# Side-chain recognition at a bacterial ATPase F subunit

The target was the F subunit of a bacterial vacuolar-type proton-transporting ATPase. Its site was a largely hydrophobic surface of strands and loops, bordered by helices.

Target sequence: MKIRVVGDIITVRGIGFAGVDGAVAETADEARAAIRRFLAEPGVGLVLVAQSLAAQLGEEFDEYKIRKEMPLVLNIPDRTGAGGDNIENLVQKTLGIRV

Starting minibinder, 94 residues: SVEKIADKLLEALKKGNKKEFLKALKEFIKQAQQQPPQQQQQMYARLVKELLKRGWRAFKGVMKQLVLMAVENPGDEEIKKMAMELADAAYKMQ

Predicted starting complex, target first:
């Protein structure tokens, strides 16, 4: 089972799961193409999408969230190096933000 | 029991209580680690089945929280392994 991440270069490089590969995407169109590719890839169980891209996809992303099959499509906080605490900023965003 | 652990995980999610969620998770990991590898895989599959009995949203919620904790704690190999094993068990059931 494989894990794939869609996000900016900082987010893709910052995910420390074993066996995780990703696609760098900065726009909704790029994210959509990457998600569709990973959903079609054999052996993928999780597709993790940075929150900034999930937000740009809007209702289209909501349709991924209601799927009742593998792979699971999950939004995660963007990984940022700006201003905040390291990992704890990601945790705070998930607790306080609809994700 | 695995049923009780599933209930504890979901109750902690409903409360937003990360400490209770982690406690239930570590309880499961400890019980699984006491078993031979074949029985460990059966325990992961059983947990997925128990969560799915409560709905896809329940299973997805536990997986999302687990993934977020793995991202938060990149040095915690137990949390990463748990995320991978549950996802793998669910993938194989399809």
């Amino acid at each position: 089972m494989k894990i794939r991440v869609v996000g900016d270069i900082i987010t893709v490089r910052g995910i420390g799961f074993a066996g995780v590969d990703g696609a760098v995407a900065e726009t909704a169109d790029e994210a959509r193409a990457a998600i569709r590719r990973f959903l079609a890839e054999p052996g993928v169980g999780l597709v993790l999408v940075a929150q900034s891209l999930a937000a740009q996809l809007g209702e289209e992303f909501d349709e991924y969230k209601i799927r009742k099959e593998m792979p699971l499509v999950l939004n995660i906080p963007d990984r940022t190096g700006a201003g905040g605490d390291n990992i704890e900023n990601l945790v705070q965003k998930t607790l306080g933000i609809r994700v | 029991s695995v049923e009780k652990i599933a209930d504890k995980l979901l109750e902690a999610l409903k409360k937003g209580n990360k400490k209770e969620f982690l406690k239930a998770l570590k309880e499961f990991i400890k019980q699984a680690q006491q078993q031979p590898p074949q029985q460990q895989q059966q325990m992961y599959a059983r947990l997925v089945k128990e969560l799915l009995k409560r709905g896809w949203r329940a299973f997805k919620g536990v997986m999302k929280q687990l993934v977020l904790m793995a991202v938060e704690n990149p040095g915690d190999e137990e949390i990463k392994k748990m995320a991978m094993e549950l996802a793998d068990a669910a993938y194989k059931m399809q």

All structures and effects on binding reported here came from calculation, and none was measured. Each trial altered the binder and was compared with the template, the best design up to that point.

## Trial 1. Gly61 to Ala

Gly61, in binder helix 4, had no steady contact with the target. Changing it to Ala was predicted to be harmless but no improvement, and the template stayed. The new methyl group met target Thr94, apparently too small an addition to matter.

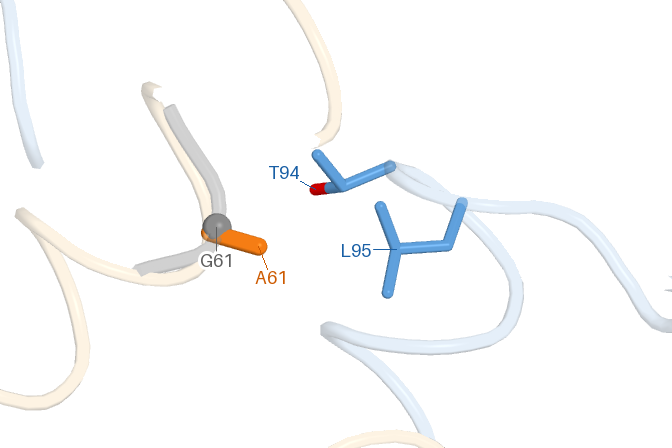
Gly61 to Ala near target Thr94 and Leu95, with the old binder overlaid on the new pose (old side chain gray, new orange, target residues blue). Here and below, any dashes link polar atoms that lie close in one sampled model; a bond that most other predictions lack is treated as absent in the text.

## Trial 2. Leu68 to Phe and Ala87 to Glu

Binder Leu68, in helix 4, rested on target Ile76 and Pro77, while Ala87, in helix 5, touched target Met1 and Leu46. The double change was strongly disfavored by the calculation and was dropped. No reliable binding arrangement emerged. A crowded aromatic ring or a carboxylate against nonpolar neighbors could have been responsible.

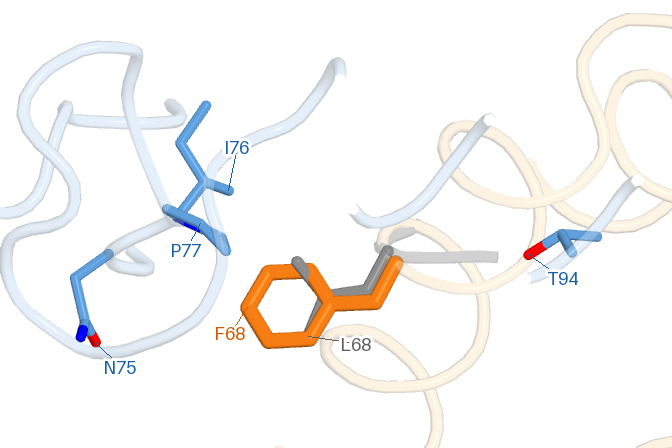
Leu68 to Phe, with target Asn75, Ile76, Pro77 and Thr94.

## Trial 3. Arg57 to Asn and Val71 to Ile

In binder helix 4, Arg57 had no stable partner and Val71 touched target Ile15. The variant outperformed the template in silico and replaced it. Asn57 also lacked a partner, but Ile71 reached target Ile76 as well as Ile15, and binder Trp56 picked up target Met70. Fuller hydrophobic packing may have helped, although the two changes could not be separated.

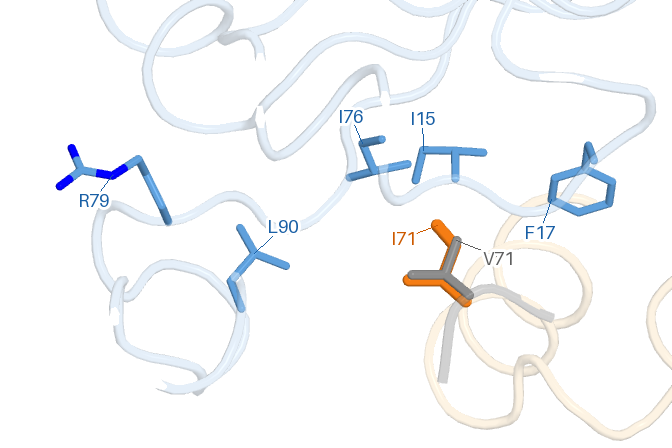
Val71 to Ile, with target Ile15, Phe17 and Ile76.

## Trial 4. Trp56 to Asn and Phe59 to Met

Binder Trp56 lay against target Lys68, Glu69, Met70 and Leu72 and hydrogen-bonded to the Arg67 backbone. Phe59, one turn along helix 4, also touched target Leu72. Replacing both was predicted to be very harmful, so the template was kept. The variant could not be placed with confidence, plausibly because two broad aromatic surfaces had been removed from one patch.

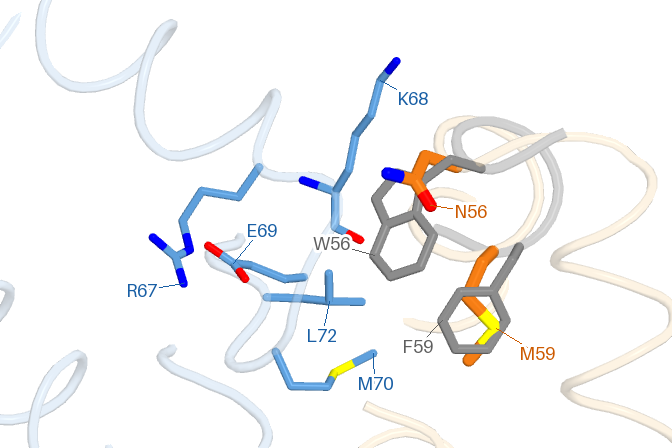
Trp56 to Asn and Phe59 to Met, beside target Arg67 to Met70 and Leu72.

## Trial 5. Lys64 to His and Ala87 to Leu

Binder Lys64, in helix 4, hydrogen-bonded to target Asn75, and Ala87 still touched target Met1 and Leu46. The calculation favored the pair, which entered the template.

His64 packed against target Leu74, Leu90 and Val91 and hydrogen-bonded to Thr94 and the Asn75 backbone. Leu87 kept alanine's partners. Binder Leu13 and Asn57 also gained contacts on the target's last helix. An imidazole offers a flat face and two polar nitrogens, which probably suited this mixed surface, though Leu87 may have shared the credit.

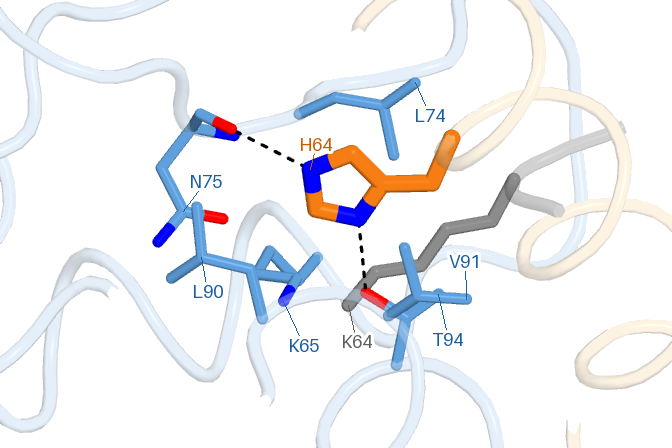
Lys64 to His, with target Leu74, Asn75, Leu90, Val91 and Thr94.

## Trial 6. Ile71 to Val

Binder Ile71 spanned target Ile15 and Ile76. Restoring Val made no appreciable difference in silico, and Ile was retained. Val71 reached only Ile15, so the Ile76 contact seemed dispensable in this template, casting doubt on it as the explanation for trial 3.

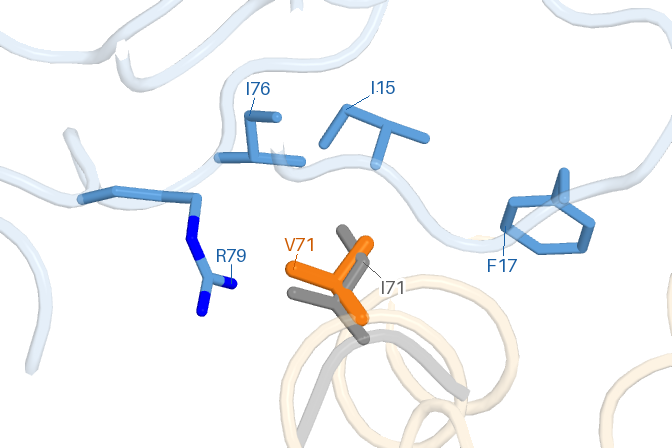
Ile71 to Val, with target Ile15, Phe17 and Ile76.

## Trial 7. Lys60 to Leu and Met63 to Trp

In helix 4, binder Lys60 hydrogen-bonded to the backbone of target Lys65 and touched Leu72 and Thr94. Binder Met63 also leaned on Leu72. The variant badly underperformed in silico and was discarded. Its position on the target became uncertain. A rigid indole may not have fitted where flexible methionine had, but the change at 60 could also have contributed.

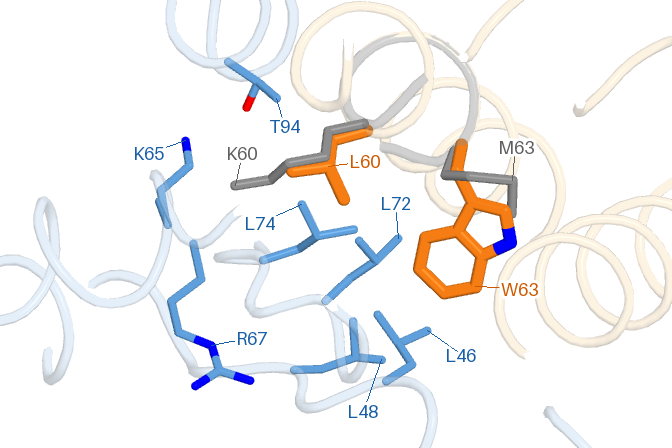
Lys60 to Leu and Met63 to Trp, overlaid on the template's pose near target Lys65, Leu72 and Thr94.

## Trial 8. Lys14 to Arg and Asp88 to Asn

Binder Lys14, in helix 1, touched target Ile97 and made a backbone hydrogen bond to Gln92. Asp88, in helix 5, only grazed target Met1. The calculation was indifferent to the pair, and neither change was kept. Arg14 reproduced lysine's contacts, as might be expected when the hydrogen bond came from the main chain, and Asn88 settled against Met1.

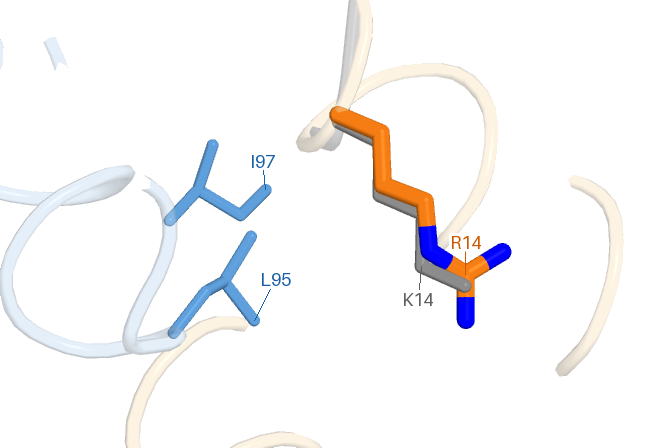
Lys14 to Arg, with target Leu95 and Ile97.

## Trial 9. Lys60 to Glu

Binder Lys60 still touched target Leu72 and Thr94 and bonded to the Lys65 backbone. Reversing its charge was predicted to be harmless, though the template stood. Glu60 lost that hydrogen bond and packed on target Leu74 and Thr94. Neither the bond nor the positive charge appeared essential, which shifted suspicion in trial 7 toward Trp63 without clearing Leu60.

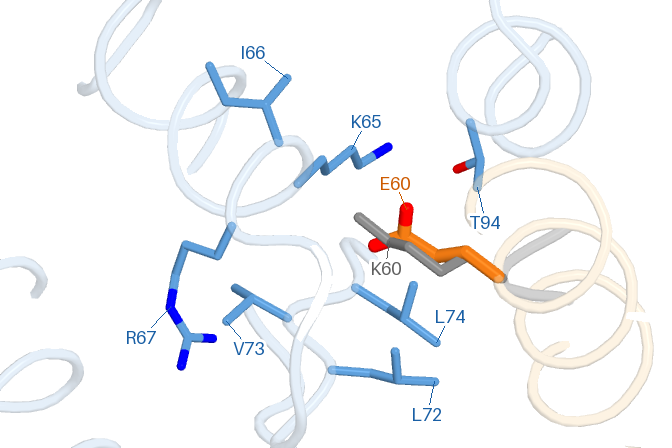
Lys60 to Glu, with target Lys65, Leu72, Leu74 and Thr94.

## Trial 10. Gly16 to Ala and Ala90 to Glu

Gly16, in a binder loop, brushed target Gln92, and Ala90, in helix 5, touched target Met70. The variant performed like the template in silico and was not adopted. Both new residues kept those contacts. Binder Asp88 gained a hydrogen bond to the target Met1 backbone while Tyr91 lost one to target Gly43, perhaps an even exchange.

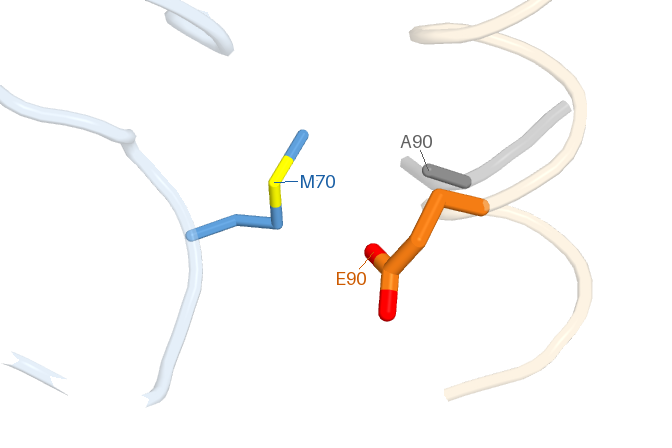
Ala90 to Glu, beside target Met70.

## Trial 11. Ile71 to Leu

Binder Ile71, against target Ile15 and Ile76, was exchanged for its isomer. The change was neither favored nor disfavored by the calculation, and Ile stayed. Leu71 added a contact with target Phe17. With Val, Ile and Leu performing alike, this patch seemed to accept aliphatic side chains of several shapes.

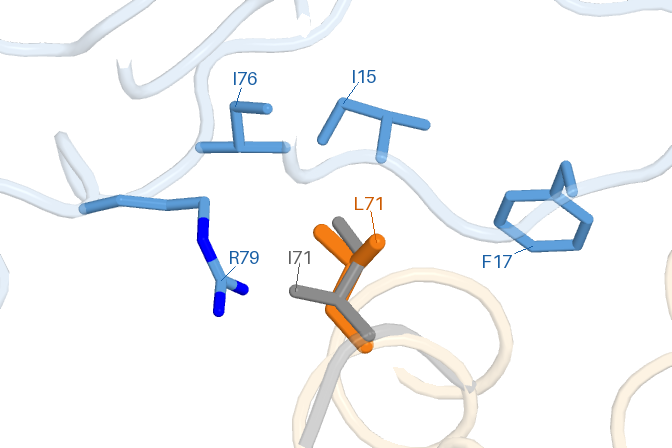
Ile71 to Leu, with target Ile15, Phe17 and Ile76.

## Trial 12. Tyr91 to Lys

Binder Tyr91, in helix 5, covered target Met1, Gly43, Gly45 and Met70 and hydrogen-bonded to the Gly43 backbone. Lys was predicted to be a neutral replacement and was not carried forward. It kept only the two methionine contacts. Its hydrocarbon stem may have supplied the packing that mattered.

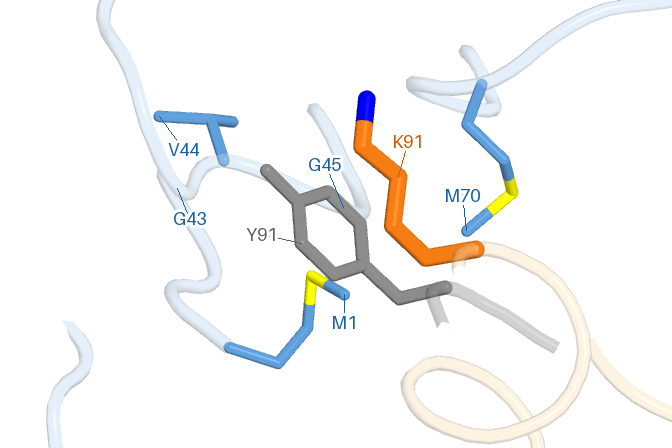
Tyr91 to Lys, with target Met1, Gly43, Gly45 and Met70.

## Trial 13. Asp88 to Asn

Binder Asp88, in marginal contact with target Met1, was now changed alone. The computed outcome was essentially unchanged, and Asp remained. Asn88 packed on Met1 as in trial 8, suggesting that neither this closer contact nor the lost charge counted for much.

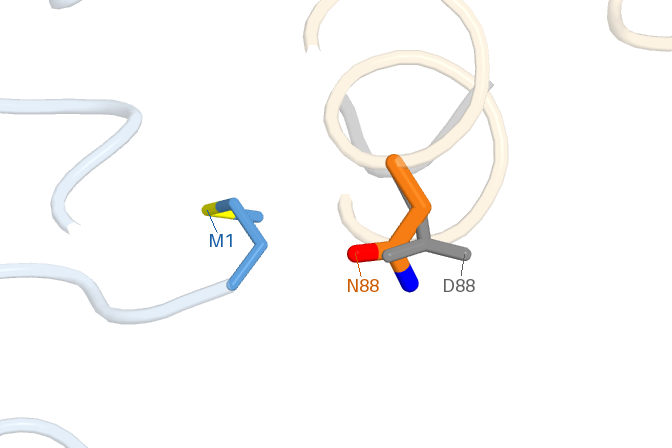
Asp88 to Asn, beside target Met1.

## Trial 14. Gln65 to Met

Binder Gln65, in helix 4, touched target Val91. The change was predicted to be helpful, and the variant became the template. Met65 kept Val91 and extended to target Ile87 and Glu88, while binder Lys18 also reached Ile87. Exchanging a polar amide for a flexible thioether probably suited the nonpolar face of this target helix.

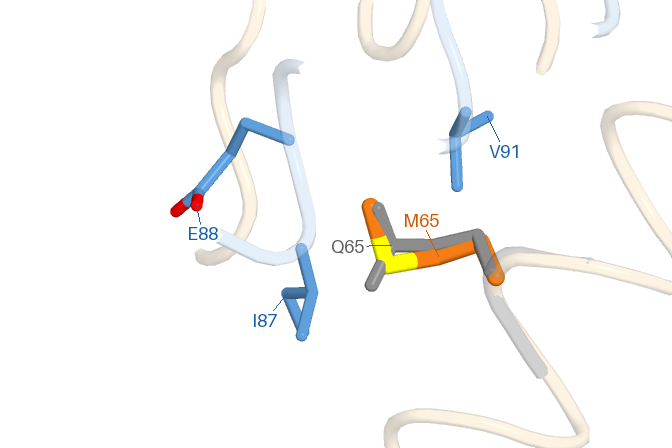
Gln65 to Met, with target Ile87, Glu88 and Val91.

## Trial 15. Ile71 to Leu and Leu87 to Lys

Binder Ile71 touched target Ile15 and Ile76, and binder Leu87 touched target Met1 and Leu46. The pair left the prediction about level, so the template was retained. Leu71 again added target Phe17. Lys87 packed on target Ile3, Gly45 and Leu46 and hydrogen-bonded to the Met1 backbone. Its stem apparently stood in for leucine while its amine found a polar partner.

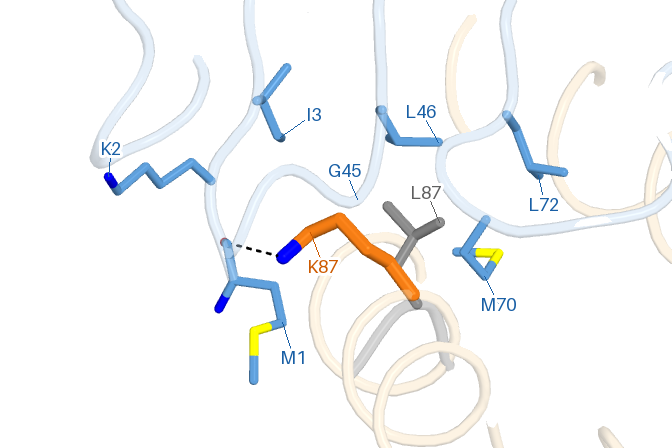
Leu87 to Lys, with target Met1, Ile3, Gly45 and Leu46.

## Trial 16. His64 to Thr and Gln94 to Val

Binder His64 touched target Leu74, Leu90 and Val91 and bonded to Asn75 and Thr94. Gln94, the binder's last residue, packed on target Met70 and hydrogen-bonded to its backbone. The calculation strongly disfavored the variant, which was set aside. Thr64 retained only Leu74, and Val94 touched Met70 without the hydrogen bond. The shorter side chain at 64 was the likelier cause, though it was never tested alone.

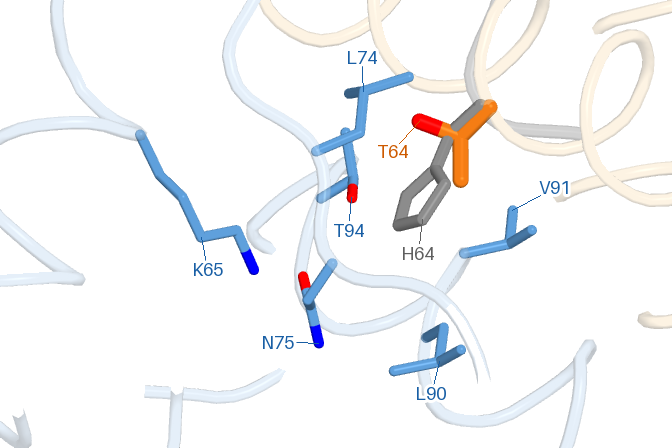
His64 to Thr, with target Leu74, Asn75, Leu90, Val91 and Thr94.

## What the target asked of a binder

The best design came from trial 14 and carried Arg57 to Asn, Lys64 to His, Gln65 to Met, Val71 to Ile and Ala87 to Leu. It far outperformed the starting binder in silico, with a confidently modelled interface.

Final sequence: SVEKIADKLLEALKKGNKKEFLKALKEFIKQAQQQPPQQQQQMYARLVKELLKRGWNAFKGVMHMLVLMAIENPGDEEIKKMAMELLDAAYKMQ

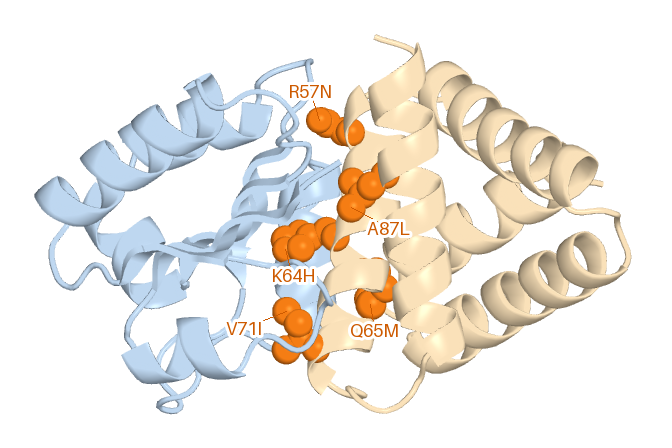
The final complex, with the target pale blue, the binder pale orange and the changed side chains as orange spheres.

Binder helix 4 carried much of the interface. The predictions favored keeping aromatic Trp56 and Phe59 and flexible Met63 around target Leu72, and Leu68 against target Ile76. They favored His64, which combined packing with hydrogen bonds to target Asn75 and Thr94, and Met65 against target Ile87 and Val91. Only Met65 proved an improvement as a single change.

Other positions were more permissive in the models. Binder position 71 accepted Val, Ile or Leu, and position 60 either charge. Along helix 5, facing target Met1, position 87 took Leu or Lys and position 91 Tyr or Lys.

The calculations argued against removing both aromatics at 56 and 59, and against pairing Phe68 with Glu87, Leu60 with Trp63, or Thr64 with Val94. In each case the warning applied to the pair, since no member was tried alone.